Substitutions in a minibinder against segregation and condensation protein B

The target is segregation and condensation protein B from Spirochaetota, possibly a single domain of it.

Target sequence: MGGDKFTSLIEAILFYETEVVSYEKLMRITNLDKDKILDIVNELNLDYQKALHGITIAEVAGGFAFQIKKDIFPEIRDIYNIRGKSRLSQSALTVLSIIAYKQPVTKGEIEAIRGVSADNQVRNLIEKGLIEIVGRKETFGKPLLYGTTKEFLKYFNLKSIKDLPEINELKSDEYSDDE

Starting binder, 70 residues: MSEEYIKILRLKLSLQQVLLKEEVIENGGDAEELEEYFDEIYEALEDEEKYKASLKKLKKFIKKVEKKKQ

Predicted starting complex, target first:
Amino acid sequence: MGGDKFTSLIEAILFYETEVVSYEKLMRITNLDKDKILDIVNELNLDYQKALHGITIAEVAGGFAFQIKKDIFPEIRDIYNIRGKSRLSQSALTVLSIIAYKQPVTKGEIEAIRGVSADNQVRNLIEKGLIEIVGRKETFGKPLLYGTTKEFLKYFNLKSIKDLPEINELKSDEYSDDE
Amino acid sequence: MSEEYIKILRLKLSLQQVLLKEEVIENGGDAEELEEYFDEIYEALEDEEKYKASLKKLKKFIKKVEKKKQ
Repeated sequence: MGGDKFTSLIEAILFYETEVVSYEKLMRITNLDKDKILDIVNELNLDYQKALHGITIAEVAGGFAFQIKKDIFPEIRDIYNIRGKSRLSQSALTVLSIIAYKQPVTKGEIEAIRGVSADNQVRNLIEKGLIEIVGRKETFGKPLLYGTTKEFLKYFNLKSIKDLPEINELKSDEYSDDE
Repeated sequence: MSEEYIKILRLKLSLQQVLLKEEVIENGGDAEELEEYFDEIYEALEDEEKYKASLKKLKKFIKKVEKKKQ
């Protein structure tokens, strides 16, 4: 009986909401601590590991969401013709990478790194919900500052922004073993 | 490599490319040659052996450019 009520409740909440449900929200609803919520999700995922299930619960963007299993998702993509929704142009991806690693950052700072205007890419990324305005820089002109969103974390399946891989130079020790 | 890892890797490589382009130009290197190495890398992302091979080519190019700095 211990976790059964909360196990069913958490499963139902994750199903109902369809968006990432934060640790904070689950803790508030259940009055459980973070570790107990994680234990419940892990127990649910033990059942979902069985091959007969097509879904799993992912820890992403500071919370949890149902996801289609990786080995099933290509079939879902084909059935529902989801191609294009997740595609970013290389120019948009470059701007997004600058924001992700350098945030909070102004458009002028992005353009200084890129060497060309970022107007269209910033607008596109805002429309897709991947970046947002996070403030204004305390300098001449008070330009807008940009940062990544929860949707960015969901798009890249990251638990938090701190889980982005480090920017290593391509001449790093990773390749020194080739000598 | 998983599809999710390839997405993150492409994001990381996109930043590395723009930063390296600036460095290559400052050191008197060929920015078009750098772009060609990255095009090969992007085409190789789904094949780990090809990816590693293309990275070796890029690494050699960057070492050559760094020698011009000296």

All structures are computed, and each change in binding reflects how a predictive model rates the mutant's interface, not a measurement.

(1) Following p.Leu11Phe/p.Val18Ala, the binder is predicted to bind much more weakly. Both positions lie in its first helix, where Leu11 sits against target Leu96, Ser97, Phe152 and Phe156, and Val18 against target Thr94 and Ile113. Phenylalanine adds bulk at one site and alanine removes it at the other. The mutant cannot be placed reliably, so neither effect can be traced.

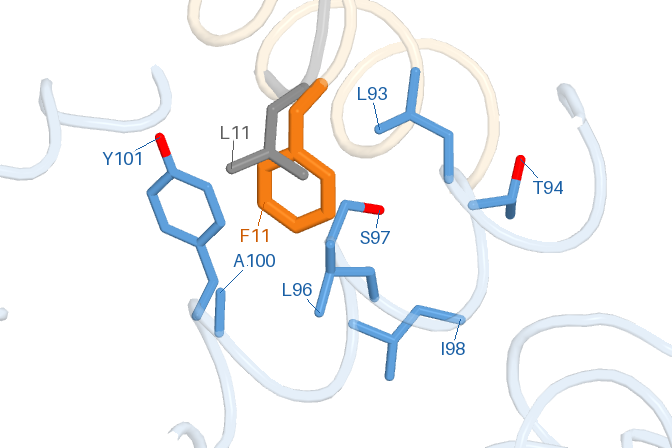
The p.Leu11Phe mutant overlaid on the earlier pose near target Leu93, Leu96, Ser97 and Tyr101, with the old side chain gray, the new one orange and target residues blue. Dashes in these pictures mark polar contacts in a single prediction; the text counts only contacts that most of the models share.

(2) When p.Glu3Gln/p.Arg10Lys is modeled, the complex is strongly destabilized, and its arrangement becomes uncertain. In the baseline's first helix, Glu3 forms a salt bridge with target Arg77, while Arg10 hydrogen-bonds to target Gln90 and rests against Leu93. Glutamine lacks the charge, and lysine offers less reach and fewer hydrogen-bond donors. Either change could be responsible.

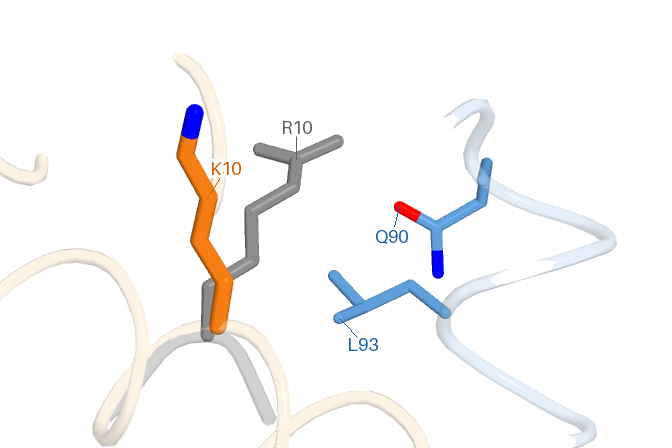
The p.Arg10Lys substitution overlaid on the earlier pose, with target Gln90 and Leu93.

(3) Set against the baseline, p.Ser14Thr is inferior in predicted binding. Binder Ser14, in the first helix, hydrogen-bonds to target Gln90 and contacts Leu93. Threonine keeps the hydroxyl and adds a methyl group. No dependable pose emerges, and the contacts do not explain the loss in this background.

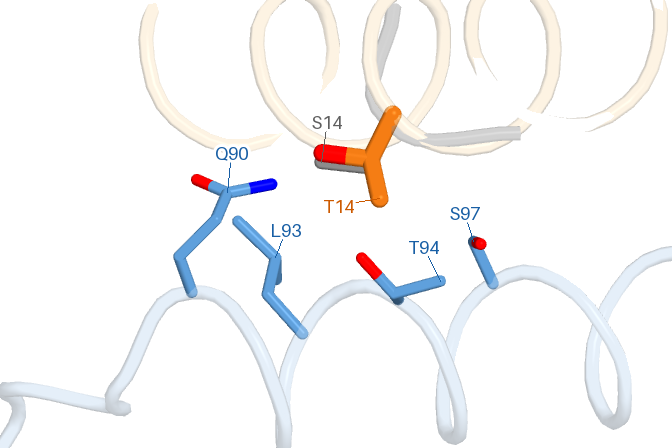
The p.Ser14Thr substitution overlaid on the earlier pose, with target Gln90, Leu93, Thr94 and Ser97.

(4) With p.Leu19Trp/p.Leu20Phe, expected binding is far weaker. In the binder's first helix, Leu19 only grazes target Ile113, and Leu20 lies against target Leu170. Two adjacent aromatic rings may be hard to accommodate, but the mutant's placement is too uncertain to show this.

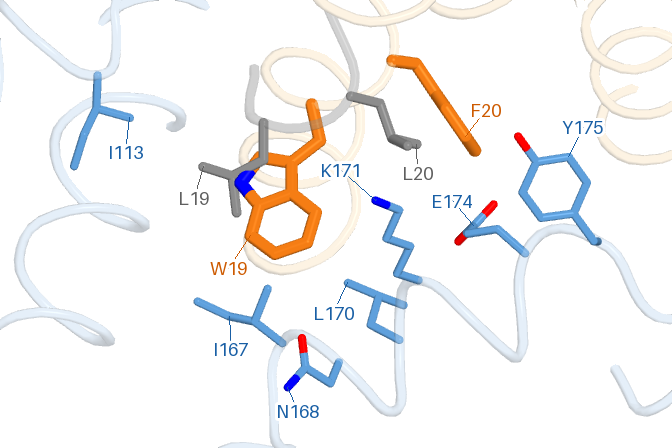
The p.Leu19Trp/p.Leu20Phe substitutions, with target Ile113, Ile167, Leu170 and Tyr175.

(5) Modeling p.Glu23Asp/p.Tyr42Leu destabilizes the complex. Binder Glu23, in the first helix, forms a salt bridge with target Lys171 despite the nearby negative charge of Glu169, whereas the shorter aspartate keeps no stable contact. In the binder's second helix, Tyr42 lies against target Gln90, which leucine only brushes. Binder Lys12 also loses its contact with target Ile167 and its hydrogen bond to the Glu166 backbone. Reduced reach at either substituted position may contribute.

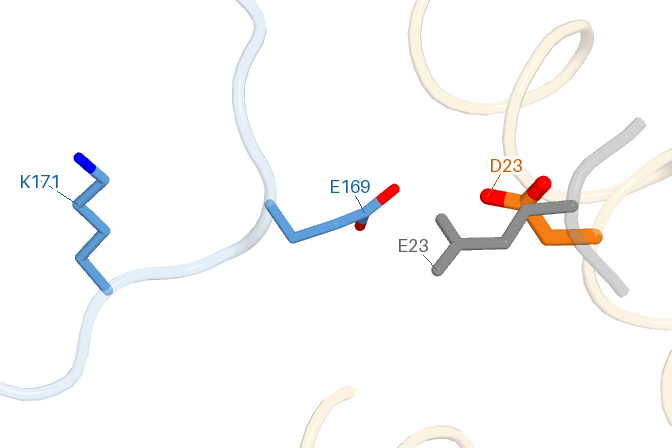
The p.Glu23Asp substitution, with target Glu169 and Lys171.

(6) The p.Ser14Asp/p.Lys59Arg mutant falls far below the baseline in predicted binding and has no well-defined pose. Aspartate brings a charge to where binder Ser14 meets target Gln90 and Leu93, which may be costly beside a nonpolar side chain. Arginine preserves the charge of Lys59, which contacts target Tyr175 from the binder's third helix. Their effects are not separated.

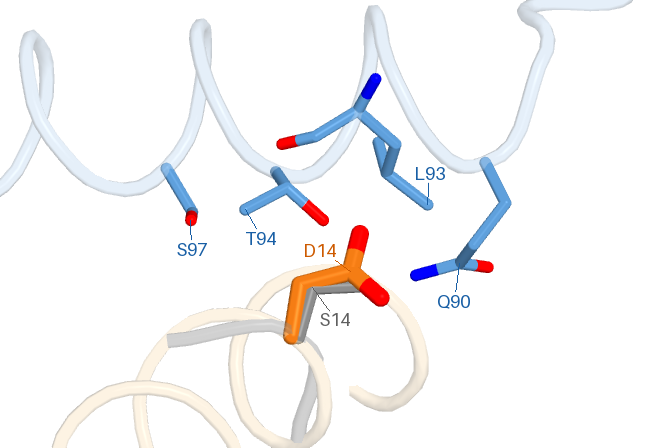
The p.Ser14Asp substitution overlaid on the earlier pose, with target Gln90, Leu93, Thr94 and Ser97.

(7) After p.Ser14Gly/p.Glu23Asn, the binder is predicted to bind more weakly, and in a different orientation. Binder Gly14 has no hydroxyl for target Gln90 and now lies in marginal contact with target Tyr101, Pro165 and Ile167. Binder Asn23 cannot form the salt bridge to target Lys171 and finds no steady partner. Losing these polar anchors may let the helix shift, and glycine also tends to loosen helices.

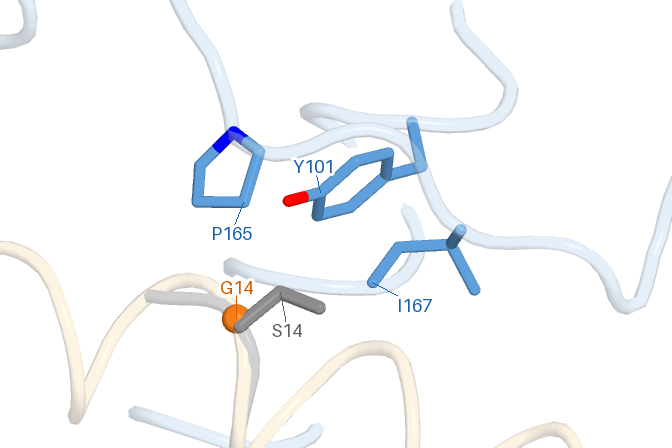
The p.Ser14Gly substitution, with the old binder overlaid on the new pose near target Tyr101, Pro165 and Ile167.

(8) When p.Glu3Ala/p.Leu15Glu is modeled, the complex is severely destabilized, leaving the binder's position unresolved. Alanine cannot replace the salt bridge from binder Glu3 to target Arg77. Binder Leu15, in the first helix, nestles among target Ile98, Tyr101 and Ile167, and its backbone hydrogen-bonds to Ser97. A carboxylate probably suits this hydrophobic patch poorly, although it is not tested alone.

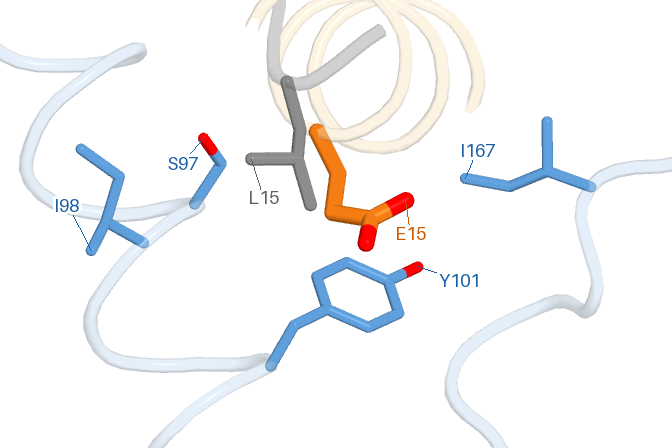
The p.Leu15Glu substitution, with target Ser97, Ile98, Tyr101 and Ile167.

(9) Compared with the baseline, p.Ile8Val/p.Leu15Ser shows inferior computed binding. Binder Ile8, in the first helix, contacts target Phe156, Leu158 and Pro165, and valine no longer reaches Leu158. Binder Ser15 retains only target Tyr101, losing Ile98, Ile167 and the hydrogen bond to Ser97. Binder Leu11 gains contact with target Tyr101, but the two smaller side chains probably bury less nonpolar surface overall.

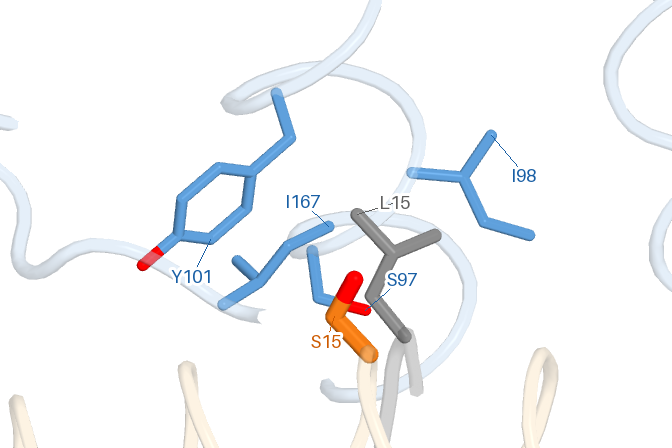
The p.Leu15Ser substitution, with target Ser97, Ile98, Tyr101 and Ile167.

(10) Following p.Glu22Ile, the binder is predicted to bind more strongly. Glu22, in its first helix, has no lasting contact with the target, whereas isoleucine settles against target Ile113. Replacing an unpaired charge with a hydrophobic contact is a plausible cause. This mutant becomes the baseline.

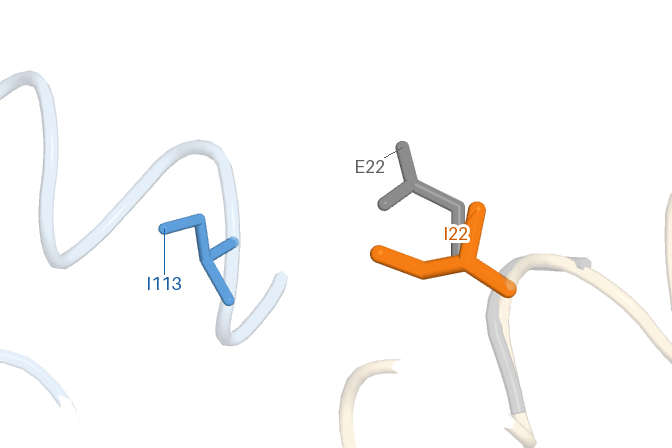
The p.Glu22Ile substitution, with target Ile113.

(11) Modeling p.Leu11Gln/p.Ile22Ala greatly destabilizes the complex and changes the pose. In the baseline, binder Leu11 occupies a pocket formed by target Leu93, Leu96, Ser97, Phe152 and Phe156. Glutamine leaves it for target Tyr101 and Ile167, while binder Ala22 loses target Ile113. A polar amide is probably unsuited to the largely nonpolar pocket, though both substitutions may contribute.

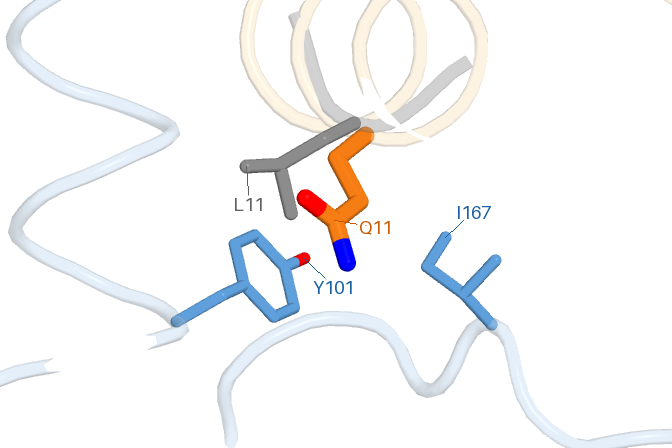
The p.Leu11Gln substitution, with the old binder overlaid on the new pose near target Tyr101 and Ile167.

(12) On its own, p.Leu11Phe is far inferior to the baseline in predicted binding. The ring replaces the binder leucine in the same target pocket, and no trustworthy pose results. Hydrophobicity alone is evidently insufficient, and the ring may fit poorly with the neighboring binder residues as they stand.

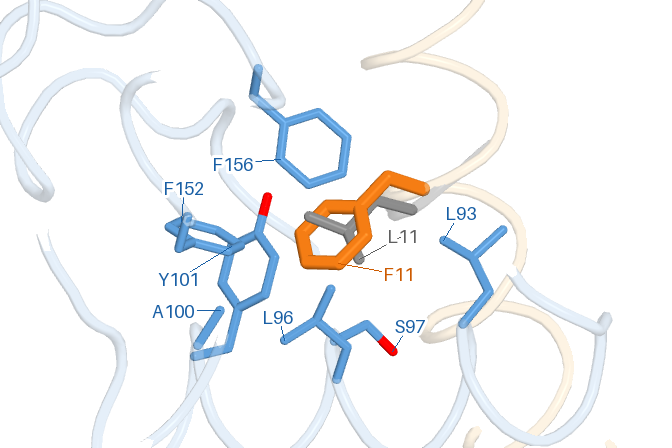
The p.Leu11Phe substitution, with target Leu93, Leu96, Ser97, Phe152 and Phe156.

(13) With p.Leu11Phe/p.Leu15Tyr, predicted binding is stronger. Binder Phe11 keeps target Leu96, Ser97, Phe152 and Phe156, and exchanges Leu93 for Ala100, Tyr101 and Leu164. One helical turn away, binder Tyr15 lies against target Ser97, Ile98, Tyr101 and Ile167, without the former backbone hydrogen bond. Binder Val18 trades target Thr94 for Ile98, and binder Ser14 loses target Leu93.

The contrast with mutant 12 shows that Tyr15 makes Phe11 acceptable, perhaps by reseating the helix slightly. Whether Tyr15 would help alone is untested. Both substitutions join Ile22 in the baseline.

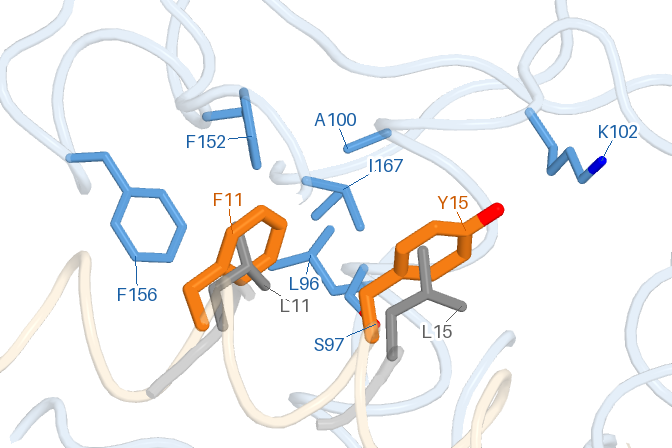
The p.Leu11Phe/p.Leu15Tyr substitutions, with target Leu96, Ser97, Ala100, Phe152, Phe156 and Ile167.

(14) When p.Phe11Tyr/p.Gln16Val is modeled, the complex is strongly destabilized and the binder cannot be confidently positioned. Tyrosine adds a hydroxyl to the ring enclosed by the target's nonpolar pocket. Valine, shorter and less favorable in helices, replaces binder Gln16, which runs from the first helix alongside target Ile167 and Leu170. Either a buried hydroxyl or lost reach could account for the result.

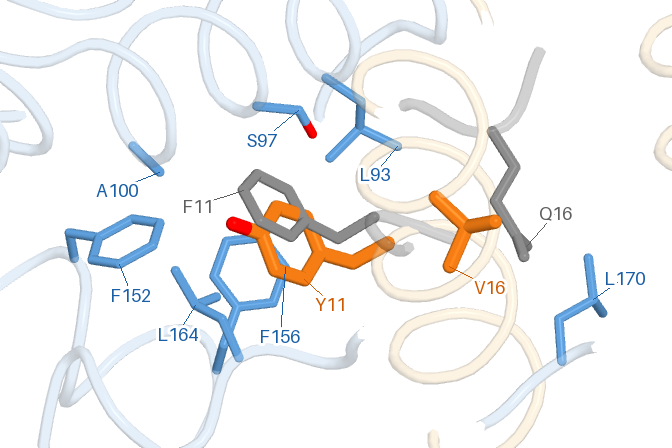
The p.Phe11Tyr/p.Gln16Val substitutions, with target Ala100, Phe152, Phe156, Leu164 and Leu170.

(15) Against the baseline, p.Glu4Leu/p.Glu66Gln is inferior in computed binding. Glu4, early in the binder's first helix, forms a salt bridge with target Lys70 and a hydrogen bond with Asn157. Leucine touches target Phe156 and Asn157 but makes neither bond, and binder Val18 loses target Ile98. Position 66, in the binder's third helix, has no consistent target contact in either form. This suggests that the lost polar bonds matter, although p.Glu4Leu is not isolated.

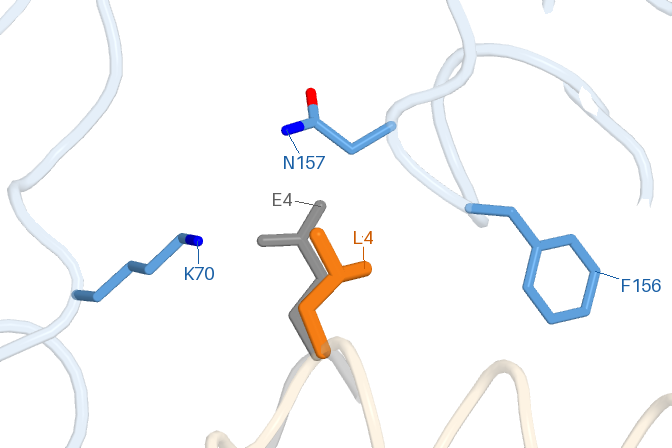
The p.Glu4Leu substitution, with target Lys70, Phe156 and Asn157.

(16) Following p.Ser14Thr/p.Ile62Leu, the binder is predicted to bind more strongly. Binder Thr14 preserves the hydrogen bond to target Gln90 and adds contacts with Leu93 and Thr94. In the binder's third helix, Leu62 reaches target Leu170 and Lys171, where the baseline's isoleucine has no steady contact. These gains appear to outweigh the contacts lost between binder Lys12 and target Ile167, and between binder Val18 and target Ile113. Threonine's different showing in mutant 3 may reflect Leu62, the intervening substitutions or both. The pair is retained.

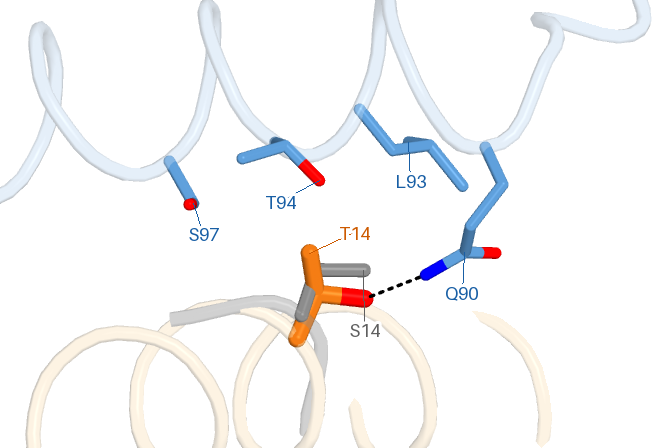
The p.Ser14Thr substitution, with target Gln90, Leu93, Thr94 and Ser97.

Mutant 16 is the best design overall, carrying p.Leu11Phe/p.Ser14Thr/p.Leu15Tyr/p.Glu22Ile/p.Ile62Leu. Its interface is modeled with confidence, and its predicted binding is far stronger than that of the starting binder.

Final binder: MSEEYIKILRFKLTYQQVLLKIEVIENGGDAEELEEYFDEIYEALEDEEKYKASLKKLKKFLKKVEKKKQ

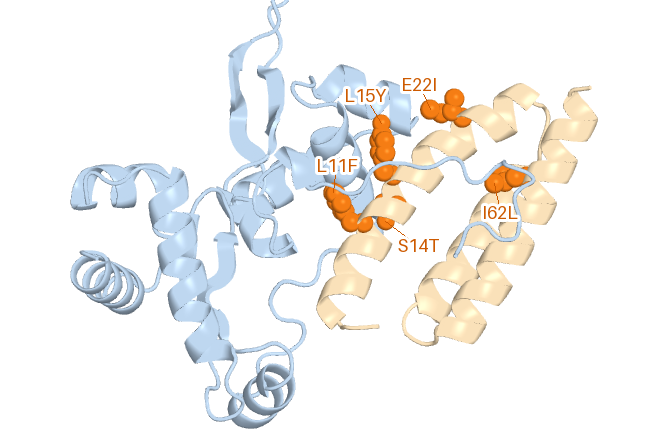
The final complex, with the target pale blue, the binder pale orange and side chains that differ from the start shown as orange spheres.

The predictions favor a binder whose first helix presents a hydrophobic face to the target. At its center, binder Phe11 fills the pocket around target Leu96, Phe152 and Phe156, provided Tyr15 accompanies it against target Ile98, Tyr101 and Ile167. Binder Ile8 extends this face to target Leu158 and Pro165, while binder Leu20 and Leu62 cover target Leu170. Isoleucine is favored over glutamate at binder position 22, although its contact with target Ile113 is not evident in the final model.

Around this core, the favored design keeps salt bridges from binder Glu3, Glu4 and Glu23 to target Arg77, Lys70 and Lys171, respectively. Binder Arg10, Thr14 and Tyr42 hydrogen-bond to target Gln90, with threonine favored only in the later background alongside Leu62. Binder Lys7 and Gln16 bond to the target backbone at Tyr155 and Asn168.

The predictions disfavor Phe11 beside Leu15. With less certainty, because the substitutions come in pairs, they also disfavor glutamine or tyrosine at binder position 11, small or charged residues at 15, glycine or aspartate at 14, added aromatic bulk at 19 and 20, and shortening or neutralizing the salt-bridging glutamates.